Redesigning an antibody Fv against a MoaD/ThiS family protein

The target, a MoaD/ThiS family protein from Thermoprotei, has this sequence: MVKIKYIGYLAELAGRREEEFKINGKVKVKKLIEQRIKKGLEELVILVNGLPGSLETLVDDDDIVSILPVISGG

The starting antibody Fv has these variable domains: VH: QVQLVQSGAEVKKPGASVKVSCKASGYTFTDFQMHWVRQAPGQGLEWMGYIKPKSGNTKYHQNFKDRVTMTRDTSISTAYMELSRLRSDDTAVYYCARMMDTDIGGHFLAYWGQGTTVTVSS VL: DIVMSQSPSSLSASVGDRVTITCKSSQSLNYSGSSYVALAWYQQKPGKSPKLLIYWASNLASGVPDRFSGSGSGTDFTLTISSLQPEDFATYYCQQRYSDVTFGQGTKLEIK

Computed backbone of the complex, before any changes:
Amino acid sequence: MVKIKYIGYLAELAGRREEEFKINGKVKVKKLIEQRIKKGLEELVILVNGLPGSLETLVDDDDIVSILPVISGG
Amino acid sequence: QVQLVQSGAEVKKPGASVKVSCKASGYTFTDFQMHWVRQAPGQGLEWMGYIKPKSGNTKYHQNFKDRVTMTRDTSISTAYMELSRLRSDDTAVYYCARMMDTDIGGHFLAYWGQGTTVTVSS
Amino acid sequence: DIVMSQSPSSLSASVGDRVTITCKSSQSLNYSGSSYVALAWYQQKPGKSPKLLIYWASNLASGVPDRFSGSGSGTDFTLTISSLQPEDFATYYCQQRYSDVTFGQGTKLEIK
Repeated sequence: MVKIKYIGYLAELAGRREEEFKINGKVKVKKLIEQRIKKGLEELVILVNGLPGSLETLVDDDDIVSILPVISGG
Repeated sequence: QVQLVQSGAEVKKPGASVKVSCKASGYTFTDFQMHWVRQAPGQGLEWMGYIKPKSGNTKYHQNFKDRVTMTRDTSISTAYMELSRLRSDDTAVYYCARMMDTDIGGHFLAYWGQGTTVTVSS
Repeated sequence: DIVMSQSPSSLSASVGDRVTITCKSSQSLNYSGSSYVALAWYQQKPGKSPKLLIYWASNLASGVPDRFSGSGSGTDFTLTISSLQPEDFATYYCQQRYSDVTFGQGTKLEIK
């Protein structure tokens, strides 16, 4: 199962702290989260297995995806 | 509480292999990457790679790619690191380390085994 | 690899002193467009495993005294101990997690 974790207030927005999907092959992060996060997808910080990722990052069934709220500009 | 308990010290000759074990408890073993880090005497920390315990998929640092093999046995919640073709500069303490809880959002190394001393000498 | 350079390599200080240790990365550790920084600090005492002190450059790990603080972004980072205690004499490592893992070479903090 790919695991998606919604960090901070995003858990409230998504209606859950985490969820799991069974996937075959690779899937974009966007496809996994777009039903939970309806607005502001392009402004999320996305980590895949602890590394920088994006909505376009392909993930497989053993990956951990963390979705973090944007804290404006470093 | 998360615990990582490693196998005991090893003395090896050059050219041999060593396999260090790391038994995990206090969490779901398959939910978190297991990393391996070594430290030569008087030196800094050197990252070797990680294994994803659920799939067995690995990523190795380029310096170890040809000599390291990381595996696991999910039935006993144990990770293994095997280093082959040992040489004297592989003398080090070898640590397993688990990433911190992803509820905090970071994948930094929060939980460490006690270390396994491997001595390679003729 | 992202290179992590620490300064100084060693430092002598007295109990009660304020100490600053610096770490520089060969490239920015900020995640795109954010203040999330892929940097951690670890403490290691002789014969012991490393202990996570600071994550995300400035967040204290559980159980870490508030005399420890971290700051910085981009390529320049500091660890500060505001009033040294006897148990703080150790080696300190910075670590990036932006591209795999790289540690700084360490800063040994010794009693004066």

Binder residues are marked HC for heavy chain or LC for light chain, and numbering runs sequentially along each chain instead of following an antibody scheme. Every structure here is a model, and every statement about binding rests on calculation, with no experiment behind it.

The target site includes hydrophobic strand residues, among them Val45, Leu47 and Leu68. It also takes in a loop from Asn49 to Ser54 and the tail from Pro69 to Gly74. Charged groups come from target Lys3, Lys5, Glu18, Glu20, Asp62 and Asp63. The starting Fv, our initial baseline, cannot be placed reliably on the target, so its contacts are unknown.

Design 1 makes the change LC Y36I, trading an aromatic ring in CDR-L1 for a branched aliphatic side chain. Computed binding goes down. The placement stays uncertain, so no contact explains the drop, and the baseline stands.

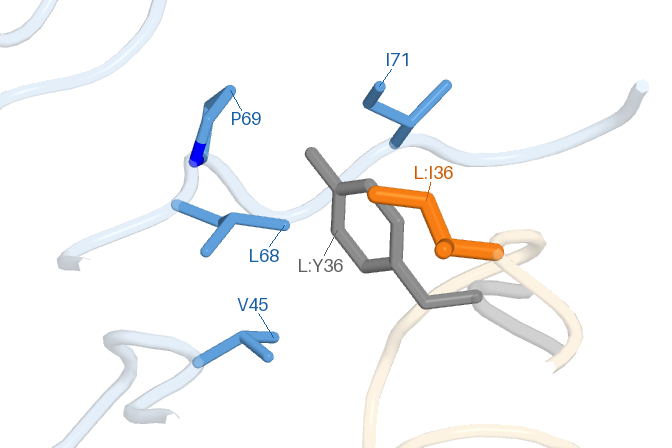
LC Y36I is shown with target Val45, Leu68, Pro69 and Ile71, with the old side chain gray, the new one orange and target residues blue. The close-ups each come from a single predicted structure, whose polar contacts are dashed; the text counts only contacts that most of the models share.

Design 2 puts a small polar residue at the same position with LC Y36T. This is predicted to be harmful, and no dependable binding mode emerges. Offering a hydroxyl without the ring is apparently no substitute for tyrosine.

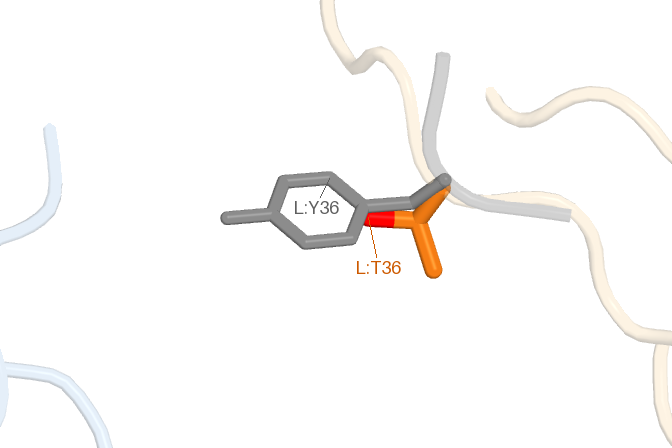
LC Y36T is shown with the old binder laid onto the new pose and no target residue near enough to draw.

Design 3 tries LC Y36L, which is hydrophobic like isoleucine but branches farther from the backbone. Predicted affinity falls, and the complex remains unresolved. All three replacements remove the aromatic ring, which suggests that its broad, flat surface matters. LC Tyr36 stays.

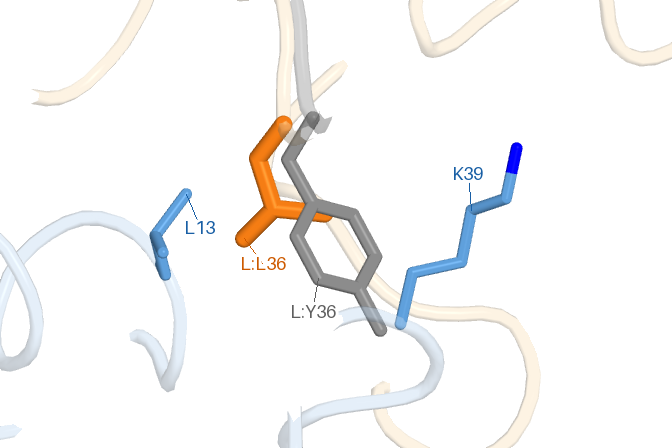
LC Y36L is shown with target Leu13 and Lys39, the old binder overlaid on the new pose.

Design 4 combines HC K52R and HC S55D in CDR-H2 with LC Y98H in CDR-L3. These reshape a positive charge, add a negative one and shrink an aromatic ring. The modelled interaction gets weaker. There is no trustworthy geometry to inspect, and no single change can be blamed.

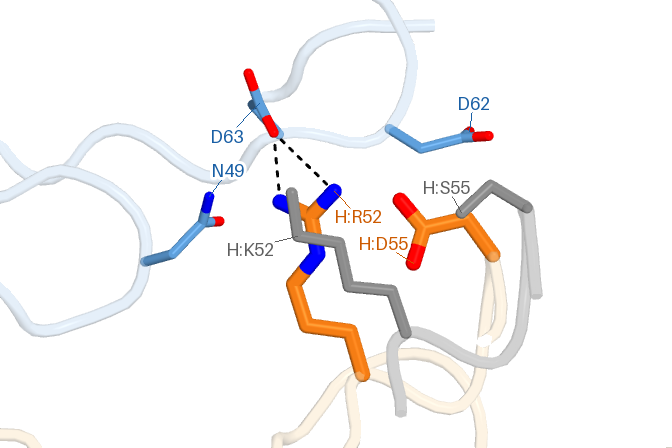
HC K52R and HC S55D are shown with target Asn49, Asp62 and Asp63.

Design 5 turns three serines into larger amides through HC S55N in CDR-H2 and LC S34N and LC S35Q in CDR-L1. The set is computed to be unfavorable. The Fv still has no settled position, leaving the cause unknown, and the serines are retained.

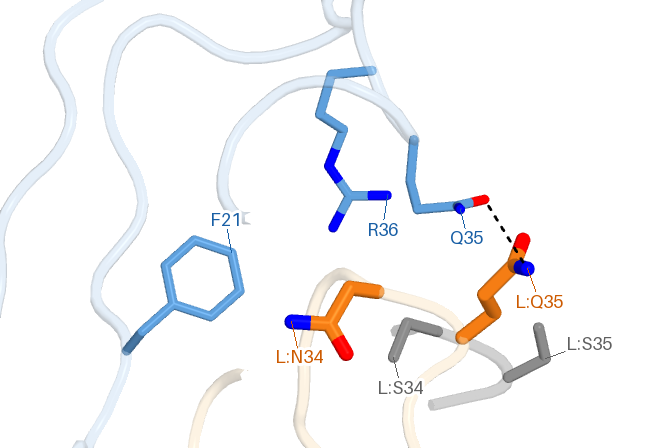
LC S35Q and LC S34N are shown with target Phe21, Gln35 and Arg36, the old binder overlaid on the new pose.

Design 6 removes a CDR-L1 side chain altogether with LC Y31G. Computed binding goes down, again without a reliable model of the complex. Lost aromatic surface or a floppier loop could be responsible.

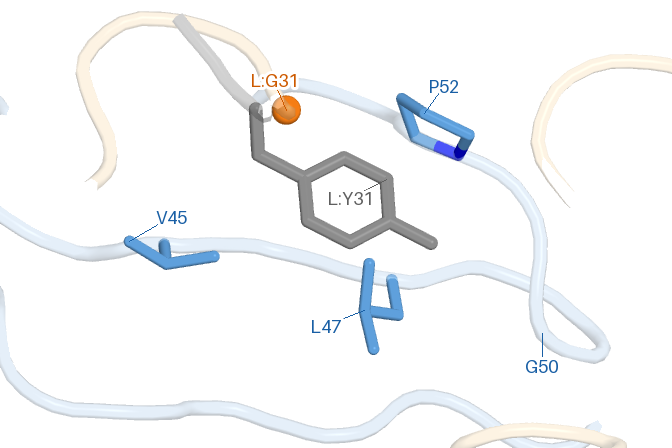
LC Y31G is shown with target Val45, Leu47, Gly50 and Pro52.

Design 7 makes that position positive with LC Y31R, alongside HC T102S in CDR-H3 and LC S99I in CDR-L3. Predicted affinity falls, and the contacts remain undefined. This fits a preference for LC Tyr31, although either companion change could contribute.

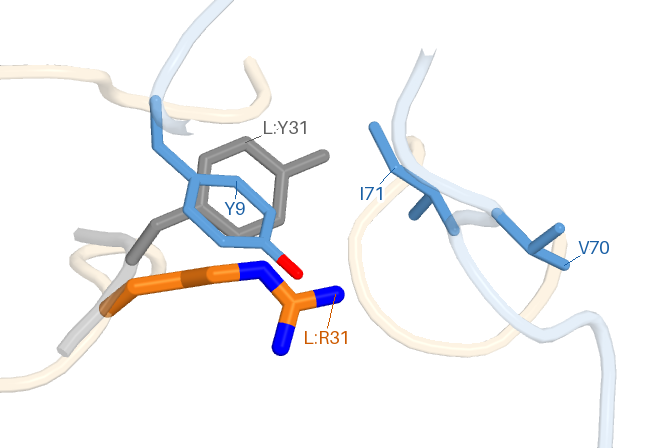
LC Y31R is shown with target Tyr9, Val70 and Ile71, the old binder overlaid on the new pose.

Design 8 strips a small polar side chain from CDR-L1 with LC S35G. The change is predicted to be harmful. Extra backbone freedom may be the cost, but the model is too uncertain to say.

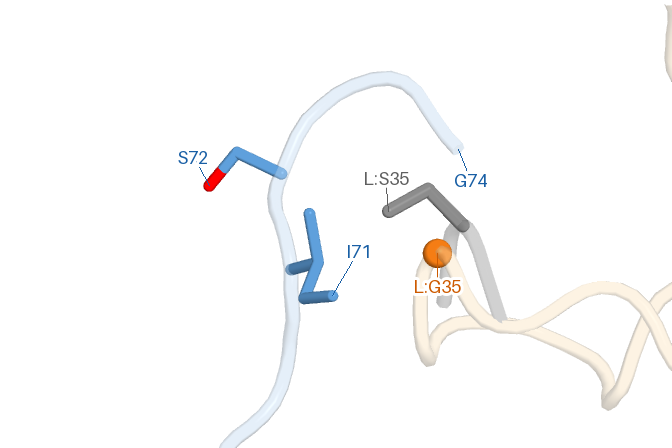
LC S35G is shown with target Ile71, Ser72 and Gly74.

Design 9 replaces a long, charged CDR-L3 residue with a short hydrophobic one, LC R97V. The modelled interaction gets weaker, with no credible interface to show why. The starting Fv is still the baseline.

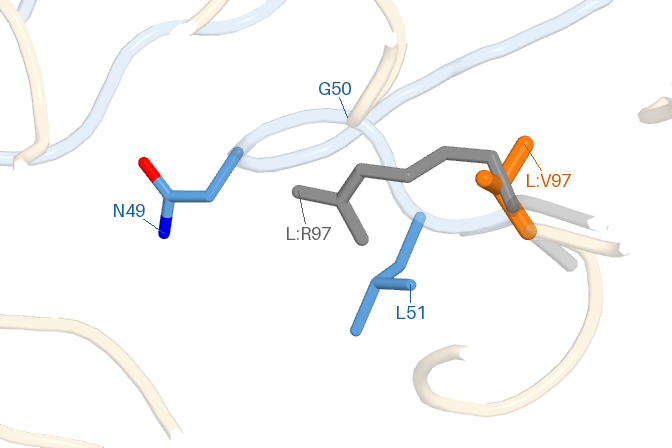
LC R97V is shown with target Asn49, Gly50 and Leu51.

Design 10 reverses a charge in CDR-H2 with HC K52E. The reversal is computed to be unfavorable and is dropped. Repulsion from acidic target residues is plausible, though the placement is too doubtful to establish it.

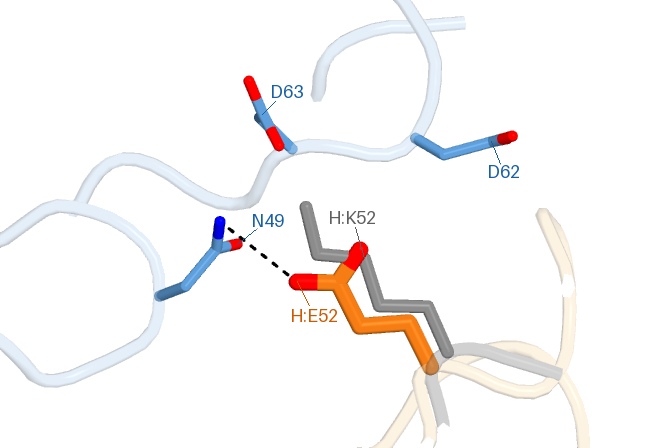
HC K52E is shown with target Asn49, Asp62 and Asp63.

Design 11 makes HC Q33M in CDR-H1, exchanging a polar amide for a nonpolar side chain of similar length. Predicted affinity rises. The complex now has a well-defined arrangement, in which HC Met33 rests against target Asn49. Flexible methionine may fit there without the cost of burying an amide that needs hydrogen-bond partners. This design becomes the baseline.

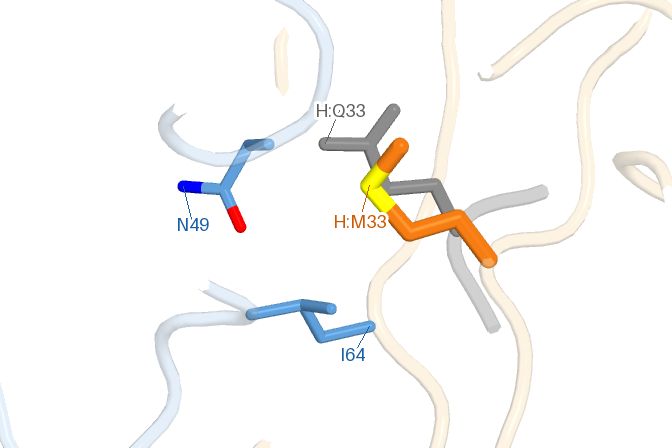
HC Q33M is shown with target Asn49 and Ile64.

Design 12 adds HC G105S in CDR-H3, where the glycine only grazes target Ile7, Leu47, Ser66 and Leu68. Computed binding goes down sharply, and the Fv loses its defined placement. A likely reason is that a hydroxyl suits this mostly hydrophobic strand surface poorly, although an altered loop shape is also possible. The baseline keeps its glycine.

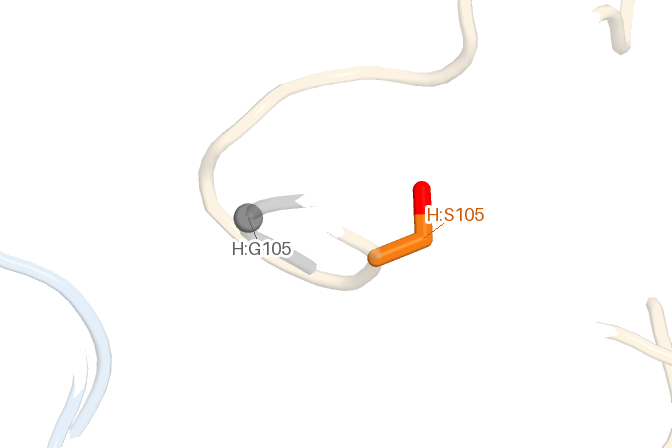
HC G105S is shown with the old binder laid onto the new pose and no target residue near enough to draw.

Design 13 makes LC A38F, enlarging a CDR-L1 alanine that has no consistent contact with the target. The modelled interaction gets much stronger. LC Phe38 lies against target Leu47 and Pro52, probably covering hydrophobic surface that alanine cannot reach.

Its neighbors shift too. LC Tyr31 gives up a hydrogen bond to the backbone of target Gly50 and bonds instead to the backbone of Ile46 and Gly53. LC Tyr36 loses its packing with target Pro69, as does LC Trp56 with target Leu68. The benefit may therefore reflect a resettling of the light chain as well as the new ring. The baseline now carries HC Q33M and LC A38F.

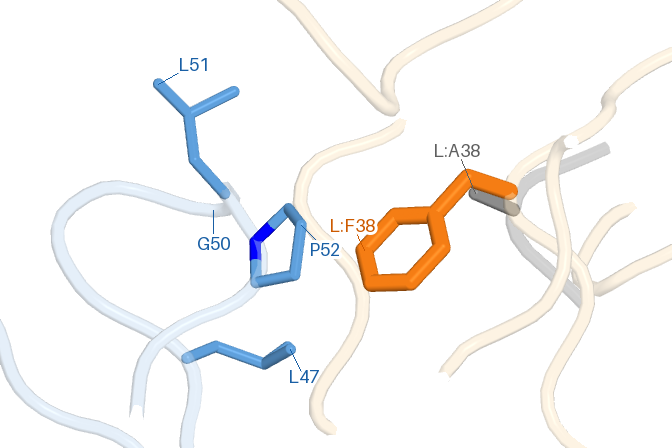
LC A38F is shown with target Leu47, Gly50, Leu51 and Pro52.

Design 14 makes LC R97L, replacing an arginine that hydrogen-bonds to the backbone of target Asn49. Predicted affinity falls steeply. The leucine meets target Leu51 but cannot make that bond, and LC Tyr31 no longer packs against target Leu47. In this setting, the new hydrophobic contact seems too little to repay those losses. The baseline is unchanged.

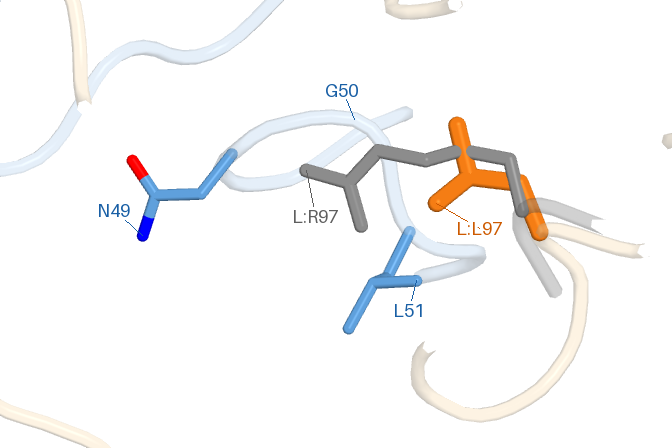
LC R97L is shown with target Asn49, Gly50 and Leu51.

Design 15 combines HC T102E and HC G105P in CDR-H3 with LC R97L. In the baseline, HC Thr102 touches and hydrogen-bonds to target Lys5, HC Gly105 skims the strand surface, and LC Arg97 bonds to the backbone of target Asn49. Computed binding goes up, and all three changes are carried forward.

HC Pro105 now sits against target Leu47, Ser66 and Leu68. HC Glu102 stays in contact with target Lys5 but lacks the hydrogen bond and lies near the like-charged Glu18. LC Leu97 only brushes target Gly50 and Leu51. Elsewhere, HC Lys52 gains packing and a hydrogen bond with target Asn49, plus a hydrogen bond to the backbone of Asp62. The salt bridge from HC Asp31 to target Lys3 disappears, as does packing by HC Ser55 on target Asp62 and by HC His107 on target Asn49.

Proline is a tempting explanation, since it stiffens a loop and offers nonpolar surface where serine offers a hydroxyl. However, no design isolates it, so the credit belongs to the combination. LC R97L is predicted to be very harmful alone, and here it may be either accommodated or simply outweighed.

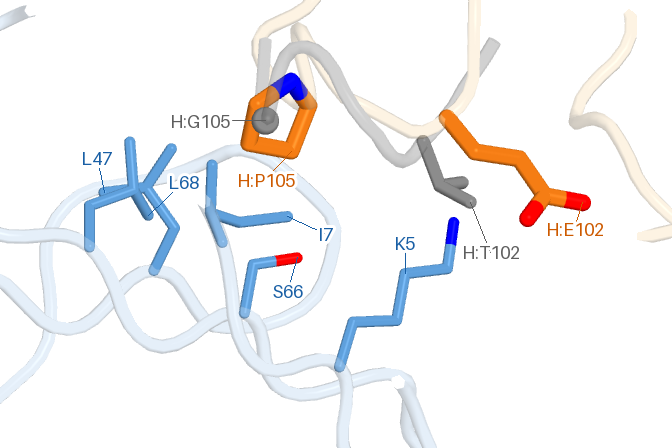
HC G105P and HC T102E are shown with target Lys5, Ile7, Leu47, Ser66 and Leu68.

Design 15 is the best overall, with a confidently modelled interface and predicted binding far above that of the start. It carries HC Q33M, HC T102E, HC G105P, LC A38F and LC R97L.

Its sequence is: VH: QVQLVQSGAEVKKPGASVKVSCKASGYTFTDFMMHWVRQAPGQGLEWMGYIKPKSGNTKYHQNFKDRVTMTRDTSISTAYMELSRLRSDDTAVYYCARMMDEDIPGHFLAYWGQGTTVTVSS VL: DIVMSQSPSSLSASVGDRVTITCKSSQSLNYSGSSYVFLAWYQQKPGKSPKLLIYWASNLASGVPDRFSGSGSGTDFTLTISSLQPEDFATYYCQQLYSDVTFGQGTKLEIK

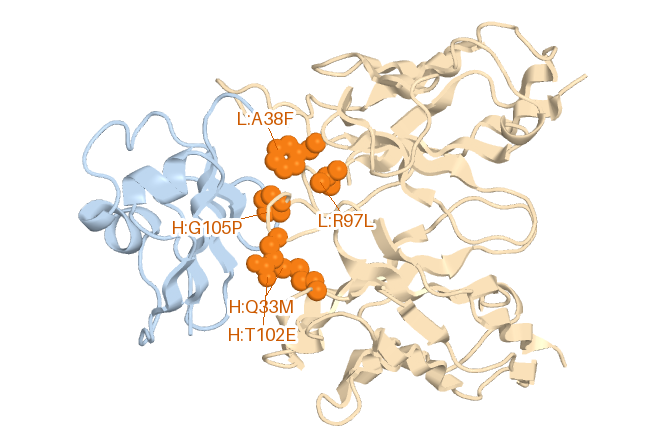
The final complex is shown with the target pale blue, the binder pale orange and side chains that differ from the start as orange spheres.

For this target, the predictions favor an aromatic CDR-L1 spread across the hydrophobic surface. LC Phe38, the largest computed gain from a single change, covers target Leu47 and Pro52. LC Tyr31 lies on target Val45 and Pro52, while LC Tyr36 spans target Val45, Leu68 and the tail, including Pro69 in the final model. Both tyrosines also hydrogen-bond to target backbone, as does LC Ser35 along the tail.

On the heavy chain, the models favor methionine at position 33 beside target Asn49 and lysine at position 52, which forms salt bridges with target Asp62 and Asp63. HC Ser55 and HC Asn57 hydrogen-bond to target Asp62, HC Lys54 pairs with target Glu20, and HC His107 holds the target loop from Asn49 to Leu51. HC position 105 appears suited to glycine or, within the final combination, proline. The separate value of HC Glu102 is unknown.

The predictions argue against replacing the CDR-L1 tyrosines with nonaromatic residues, putting glycine at LC 35, making HC 52 acidic or placing serine at HC 105. They also disfavor swapping LC Arg97 for valine or leucine as a lone change.